# Substitutions in an antibody against very short patch repair endonuclease

Our target was the bacterial very short patch repair endonuclease: MADTFSAEQRSEIMRRVRGRDTSAEWRLRRALWARGLRGYRIDSRRLPGRPDAAYSRWKLAIFVDGCFWHGCPDHCRMPNSNRAYWEAKIGRNIARDRRTDAELASMGWRVLRIWEHEVKADPAAAAMKAERALRRQKAILHSK

We began with this antibody Fv, numbered sequentially along each chain: VH: QVQLQESGPGLVAPSQSLSITCTVSGFSIVITFVNWVRQPPGKGLEWLGMILTPLIKSYNSALKSRLSISKDNSKSQVFLKMNSLHTDDTARYYCARTHHRYLEYWGQGTTLTVSS VL: DIVLTQSPASLSASVGETVTITCRASGNVGFQFAWYQQKQGKSPQLLVYSVDDLGDGVPSRFSGSGSGTQYSLKINSLQPEDFGSYYCQHESLYTTTFGGGTKLEIK

Predicted structure:
Amino acid sequence: MADTFSAEQRSEIMRRVRGRDTSAEWRLRRALWARGLRGYRIDSRRLPGRPDAAYSRWKLAIFVDGCFWHGCPDHCRMPNSNRAYWEAKIGRNIARDRRTDAELASMGWRVLRIWEHEVKADPAAAAMKAERALRRQKAILHSK
Amino acid sequence: QVQLQESGPGLVAPSQSLSITCTVSGFSIVITFVNWVRQPPGKGLEWLGMILTPLIKSYNSALKSRLSISKDNSKSQVFLKMNSLHTDDTARYYCARTHHRYLEYWGQGTTLTVSS
Amino acid sequence: DIVLTQSPASLSASVGETVTITCRASGNVGFQFAWYQQKQGKSPQLLVYSVDDLGDGVPSRFSGSGSGTQYSLKINSLQPEDFGSYYCQHESLYTTTFGGGTKLEIK
């Protein structure tokens, strides 16, 4: 498979892998994998907001929210200069998160958002939240 | 430590206006949803509205024409104004902080009585 | 606008019993659904969020369930401290609505 990729394609693949592998998103995915919660998709263009992990069969979308860009009440540290600009910019990101959630909900998806700091502090606990959400999605779909 | 505290006039005559202040500590209101909820005596909870930024606000549709929510980031204060008061507006008024769409932290509330 | 209808409006039960409170939505509300507990003279407290996740410090005898338009809160092995009122809540985009409440009295 790797032998069929152009140098340009291979470079793009490695760049995306390295970026994801050093982040809170990668820590969550590793923890999901370790718990046997496999079969998720990443970077799904079909889904609003491109969830960090998506289980299409069970309609569970997982986002790891960066604390600065998504406005964590406890961990968002705004720059001292140009505060009106940053309030508006981060506010628009938060508003977009709400619209993304509503759109996914209209498509029948359950959305789980976990703060970056939570994943970094305890990736196993974050994966347990995802496991509970998956178990509930499976129960809902099987009960019809 | 997250805290919210409501303060208001206590007693107001009908047809006048209400102004209640929510003063917070332990978190920043700059990018945090703050909600207003009221509870008439012996009755249930009624959501009034919320604010995130000066441009991102929402109000209870039945009360929207009488409500205004604003904030002063430098004072860590959120304000509720309600015009054209009736006796039915008598209630305990709460402010609450949203965490991922849910009202996790509440103030103690302040009672408003609308009576002549 | 979504309307949430709670039942029963009031309920009396003995310590140790299991009780269930229901909340029906006028339309599909999905998973953006919560329960709050309010003890007499106190502010409401988040009890269950995302339909079935327990809030911090909430005993495991509480459980939430439901989907679509029908939701329930179950309290197993009722304790004296569970006395109070319970409210369901839905949030859609920036709009929030509460159910009418259920008053739980312990015999």

Every structure and effect that follows came from computation, and none was measured in an experiment.

## Heavy-chain I to K at position 56 and T to G at position 98

The first mutant, heavy-chain I to K at position 56 with T to G at position 98, was predicted to diminish binding. The isoleucine had rested against target G91, and the threonine had grazed target R98. Neither replacement held a contact, and heavy-chain N73 lost its hydrogen bond to target E87. Either substitution could have been responsible, and both were dropped.

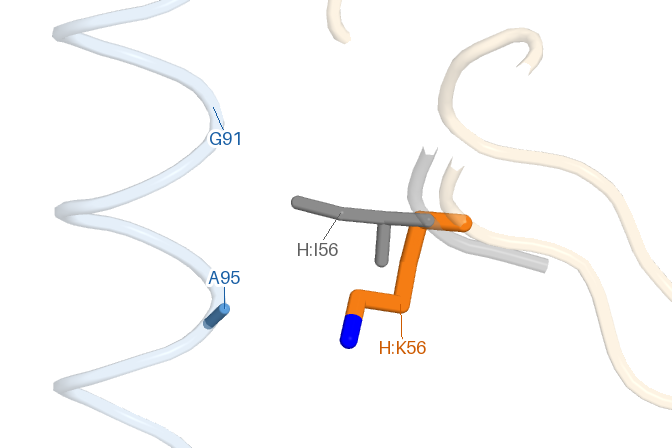
Heavy-chain I to K at position 56 near target G91 and A95, with the old side chain gray, the new one orange and target residues blue. Only one of the repeated predictions is pictured each time, with dashes for its possible hydrogen bonds; the text counts only contacts that most of the models share.

## Heavy-chain F to W at position 27

Heavy-chain F to W at position 27 left predicted binding about the same. Unlike phenylalanine, tryptophan reached target P73 and D74, and hydrogen bonds formed elsewhere with target W115 and R136. But some packing on target M78 and G91 disappeared, as did a salt bridge to E87, perhaps cancelling the gains. The starting design stayed.

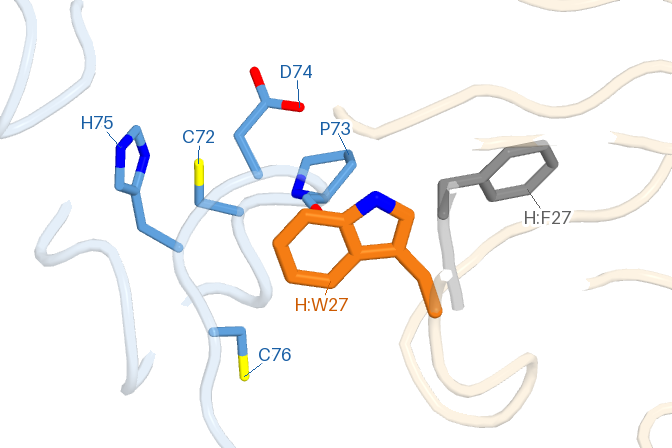
Heavy-chain F to W at position 27, beside target C72 through C76.

## Heavy-chain V to L at position 30 and L to S at position 52

Pairing heavy-chain V to L at position 30 with L to S at position 52 gave a poorer predicted binder. Position 30 kept target M78 but let go of E87, while serine lost the leucine's contacts with target G91 and I94. New contacts from heavy-chain H99 apparently did not compensate, and the pair was discarded.

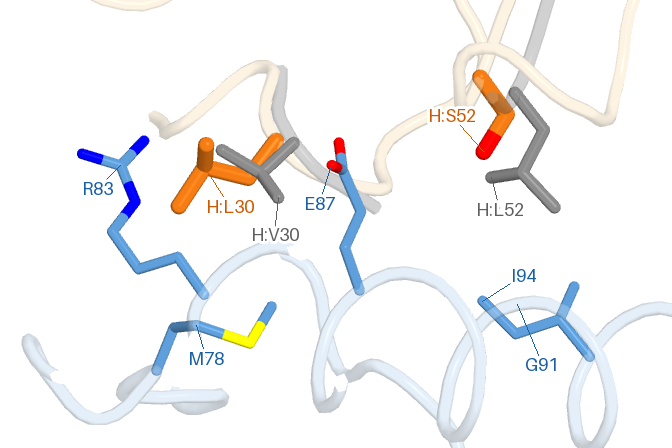
Heavy-chain V to L at position 30 and L to S at position 52, with target M78, E87, G91 and I94.

## Heavy-chain I to T at position 56 and light-chain E to K at position 91

With heavy-chain I to T at position 56 and light-chain E to K at position 91, the mutant was expected to be a far weaker binder and was set aside. It could not be placed reliably on the target, so we know only the old contacts: isoleucine against target G91, and glutamate in a salt bridge with target R98. Lysine facing arginine plausibly caused repulsion, although that substitution was never tested alone.

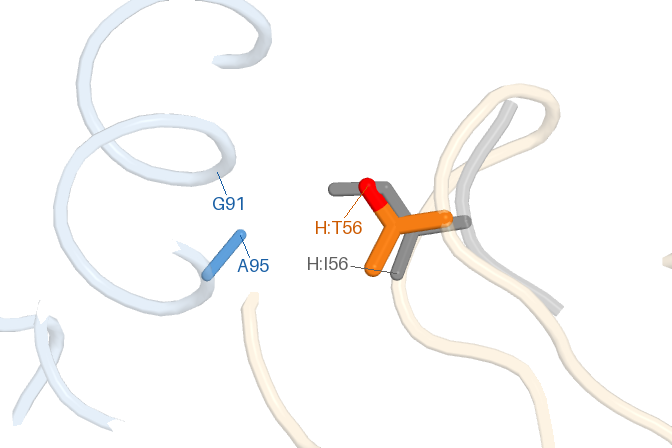
Heavy-chain I to T at position 56, near target G91 and A95.

## Heavy-chain L to Y at position 52 and H to I at position 99

Next came heavy-chain L to Y at position 52 and H to I at position 99, together predicted to diminish binding. Tyrosine covered target G91 and I94 as leucine had, while position 99 lost a faint contact with target W115. Packing on target I90 and a salt bridge to E87 vanished elsewhere, suggesting a disturbed fit. Neither substitution was kept.

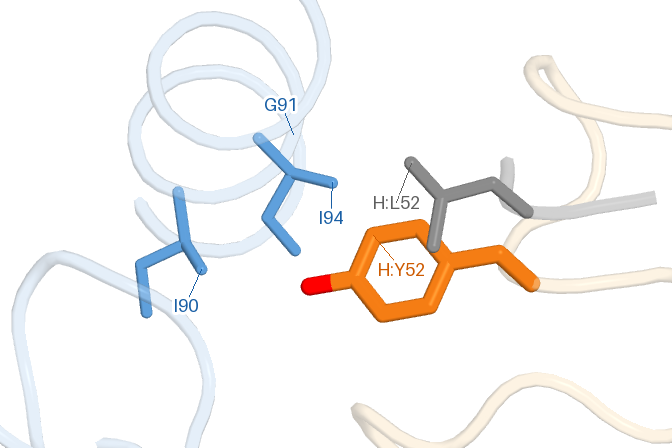
Heavy-chain L to Y at position 52, with target I90, G91 and I94.

## Heavy-chain I to F at position 31 and light-chain D to E at position 53

Heavy-chain I to F at position 31, with light-chain D to E at position 53, was predicted to boost binding. Isoleucine had touched target G71, C76 and I90; the broader ring added M78, E87 and I94, spanning a largely nonpolar patch. The longer glutamate moved its salt bridge from target R136 to R110 while still lying against R136. Together these gains seemed to outweigh two lost polar contacts with target E87, and this became the best design so far.

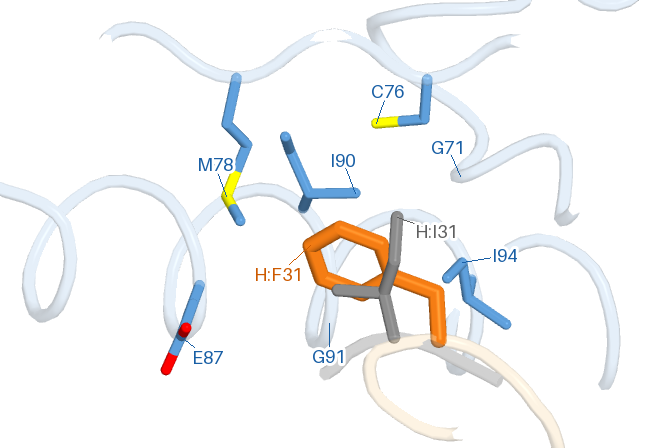
Heavy-chain I to F at position 31, among target G71, C76, M78, E87, I90 and I94.

## Heavy-chain L to S at position 52

On that background, heavy-chain L to S at position 52 made little difference to predicted binding and was not retained. Serine gave up the leucine's contact with target I94 and several light-chain contacts lapsed, while the heavy chain gained a hold on target P73. So the leucine appeared dispensable here, even though the same serine had been part of a poorer predicted binder earlier.

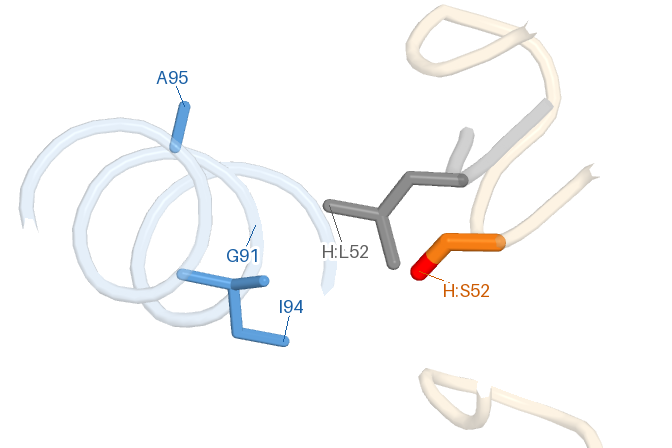
Heavy-chain L to S at position 52, near target G91, I94 and A95.

## Heavy-chain S to I at position 28 and T to S at position 53

Combining heavy-chain S to I at position 28 with T to S at position 53 gave a comparable predicted binder. Position 28, previously unengaged, met target P73 and C76 and made a backbone hydrogen bond to P73; position 53 stopped brushing target G91. Light-chain losses at target A95, R110 and R136 may have offset the gain. The best design so far stood.

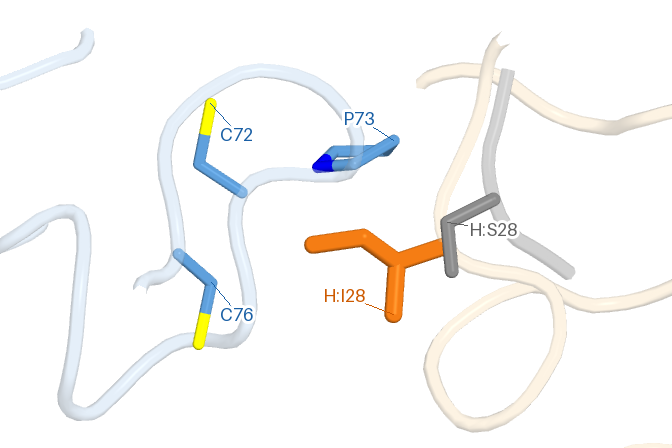
Heavy-chain S to I at position 28, with target C72, P73 and C76.

## Light-chain Q to L at position 32 and S to N at position 50

The mutant with light-chain Q to L at position 32 and S to N at position 50 was expected to be a stronger binder. Glutamine had contacted target A105, and leucine reached A102 as well. Position 50 kept its backbone hydrogen bond to target R110. A nonpolar side chain over two helical alanines was the likelier explanation, but the substitutions were not separated. Both were carried forward.

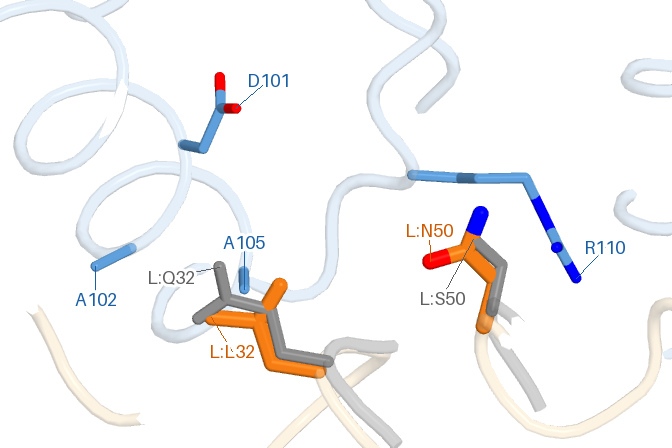
Light-chain Q to L at position 32 and S to N at position 50, with target D101, A102, A105 and R110.

## Heavy-chain T to S at position 53

By itself, heavy-chain T to S at position 53 left predicted binding essentially unchanged. Threonine had only skimmed target E87 and G91, which may be why losing those contacts cost so little. A backbone hydrogen bond between heavy-chain H100 and target R98 also went. The threonine stayed.

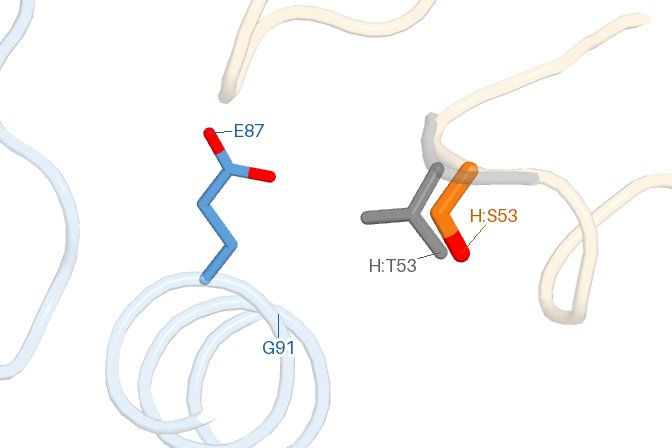
Heavy-chain T to S at position 53, near target E87 and G91.

## Heavy-chain I to F at position 56

Heavy-chain I to F at position 56 was predicted neither to boost nor to diminish binding. The ring settled on target A95 instead of G91, apparently an even trade, and heavy-chain H100 again lost its bond to target R98. The substitution was not adopted.

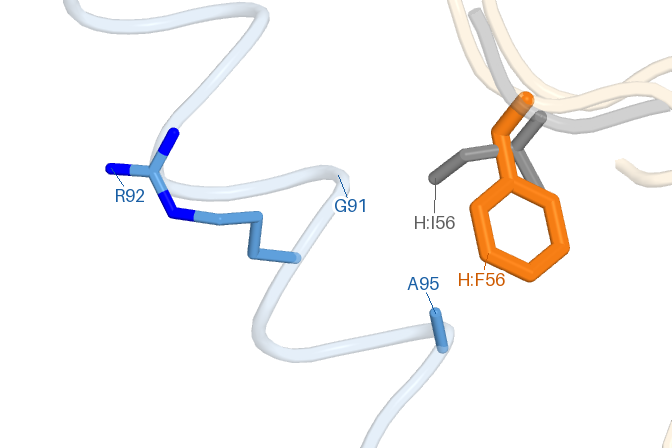
Heavy-chain I to F at position 56, with target G91, R92 and A95.

## Heavy-chain L to I at position 52 and T to R at position 98

Heavy-chain L to I at position 52, plus T to R at position 98, produced a poorer predicted binder and was dropped. Leucine had lain against target G91 and I94, whereas isoleucine scarcely reached I94. The new arginine put a positive charge near target R98, which threonine had merely grazed. Since position 52 had tolerated serine, repulsion seemed the more probable cause, though it was not isolated.

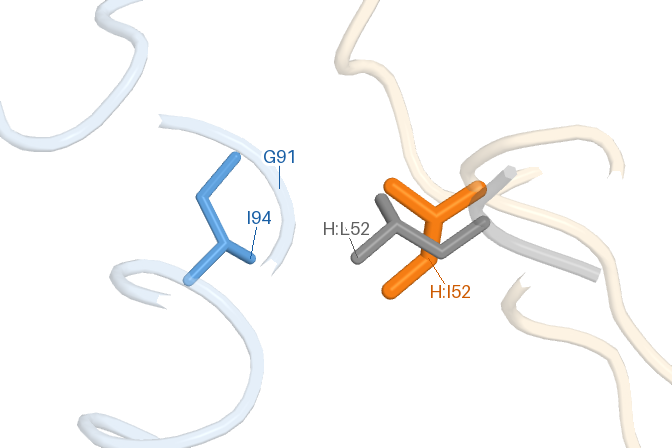
Heavy-chain L to I at position 52, beside target G91 and I94.

## Light-chain L to A at position 93

Light-chain L to A at position 93 gave a better predicted binder, which became the best design so far. Alanine still touched target R99 but lacked the leucine's backbone hydrogen bond to target R98. Meanwhile, heavy-chain I56 gained target R92 and A95, and heavy-chain R101 came near the like-charged target R113. The smaller residue may have let the antibody settle differently, but the local contacts did not explain the improvement.

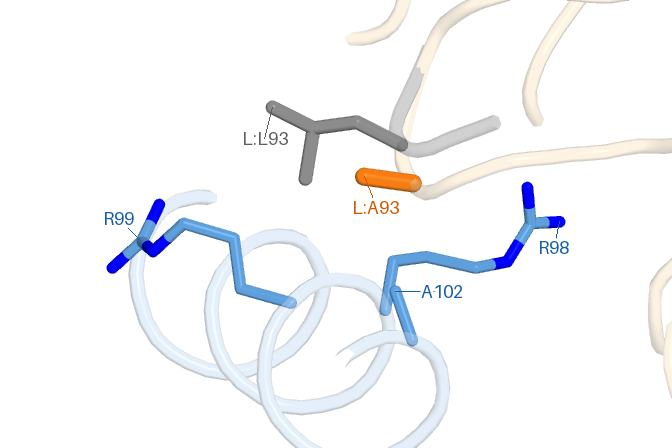
Light-chain L to A at position 93, with target R98, R99 and A102.

## Heavy-chain F to Y at position 31 and light-chain G to E at position 30

Carrying heavy-chain F to Y at position 31 and light-chain G to E at position 30, this mutant was expected to be a weaker binder. Tyrosine preserved the phenylalanine's contacts except target E87. Glutamate, like glycine, only brushed target A105, and added a marginal contact with K144. A hydroxyl can be costly in a nonpolar patch, but so can replacing a flexible loop glycine. Neither was kept.

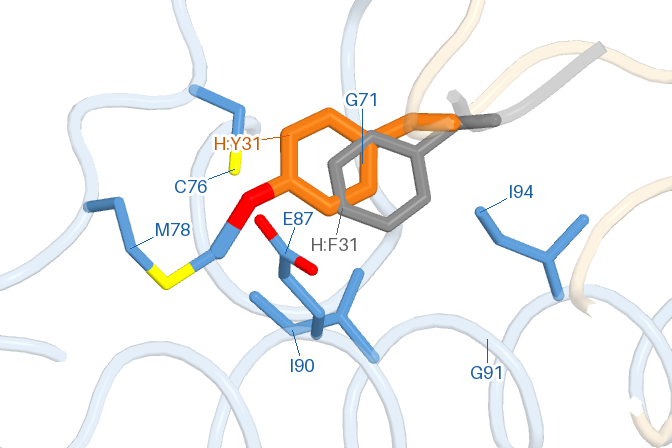
Heavy-chain F to Y at position 31, among target G71, C76, M78, E87, I90 and I94.

## Light-chain G to D at position 30 and F to D at position 31

Light-chain G to D at position 30 and F to D at position 31 were together predicted to diminish binding sharply. Position 30 made firmer contact with target A105, but position 31, whose ring had covered target A105, R110 and V111, retained only R110. The antibody shifted, and light-chain L32 came off target A102 and A105. New salt bridges to target D74 and R132 apparently could not replace that packing, and the mutant was rejected.

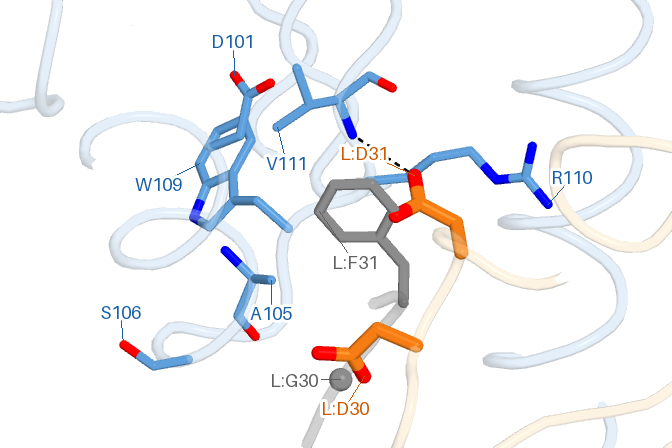
Light-chain F to D at position 31 and G to D at position 30, with target A105, W109, R110 and V111.

## Heavy-chain F to L at position 31 and T to L at position 53

Heavy-chain F to L at position 31 with T to L at position 53 yielded a similar predicted binder and was not taken forward. Position 31 lost target G71 and C76 but held M78, E87, I90 and I94. Position 53 went from skimming target G91 to resting on A88 and G91, possibly making up the difference.

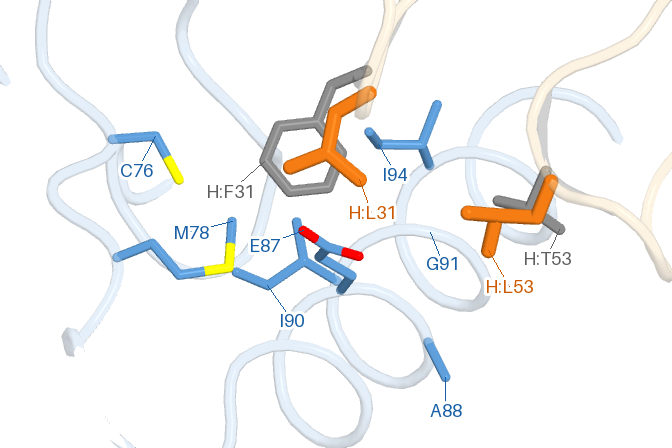
Heavy-chain F to L at position 31 and T to L at position 53, with target C76, M78, A88, I90, G91 and I94.

## The resulting design and what the predictions favored

The best design overall carried heavy-chain I to F at position 31 and four light-chain substitutions: Q to L at position 32, S to N at position 50, D to E at position 53 and L to A at position 93. It was a far better predicted binder than the start, with a confidently modelled interface.

Its sequence was: VH: QVQLQESGPGLVAPSQSLSITCTVSGFSIVFTFVNWVRQPPGKGLEWLGMILTPLIKSYNSALKSRLSISKDNSKSQVFLKMNSLHTDDTARYYCARTHHRYLEYWGQGTTLTVSS VL: DIVLTQSPASLSASVGETVTITCRASGNVGFLFAWYQQKQGKSPQLLVYNVDELGDGVPSRFSGSGSGTQYSLKINSLQPEDFGSYYCQHESAYTTTFGGGTKLEIK

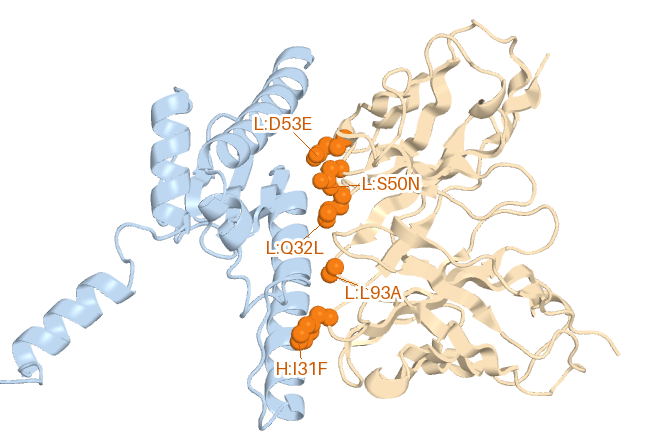
The final complex, with the target pale blue, the antibody pale orange and side chains that differ from the start as orange spheres.

So what did this target want? The predictions favored nonpolar cover in two places. One was heavy-chain F31 across the patch around target M78, I90 and I94, although leucine served when paired with leucine at heavy-chain position 53. The other was light-chain F31 and L32 over target A102, A105 and V111.

Around these, they favored complementary charges: light-chain E91 against target R98, light-chain D52 and E53 by target R110 and R136, and heavy-chain R101 against target D101. Small alanine was preferred to leucine at light-chain position 93, the only gain traced to a single substitution. Heavy-chain positions 52, 53 and 56 each tolerated some change, and reaching toward target P73 brought no net benefit.

With the caution that these lessons came from paired substitutions, the predictions argued against positive charge near target R98, a hydroxyl on the ring at heavy-chain position 31, and acidic residues at light-chain positions 30 and 31.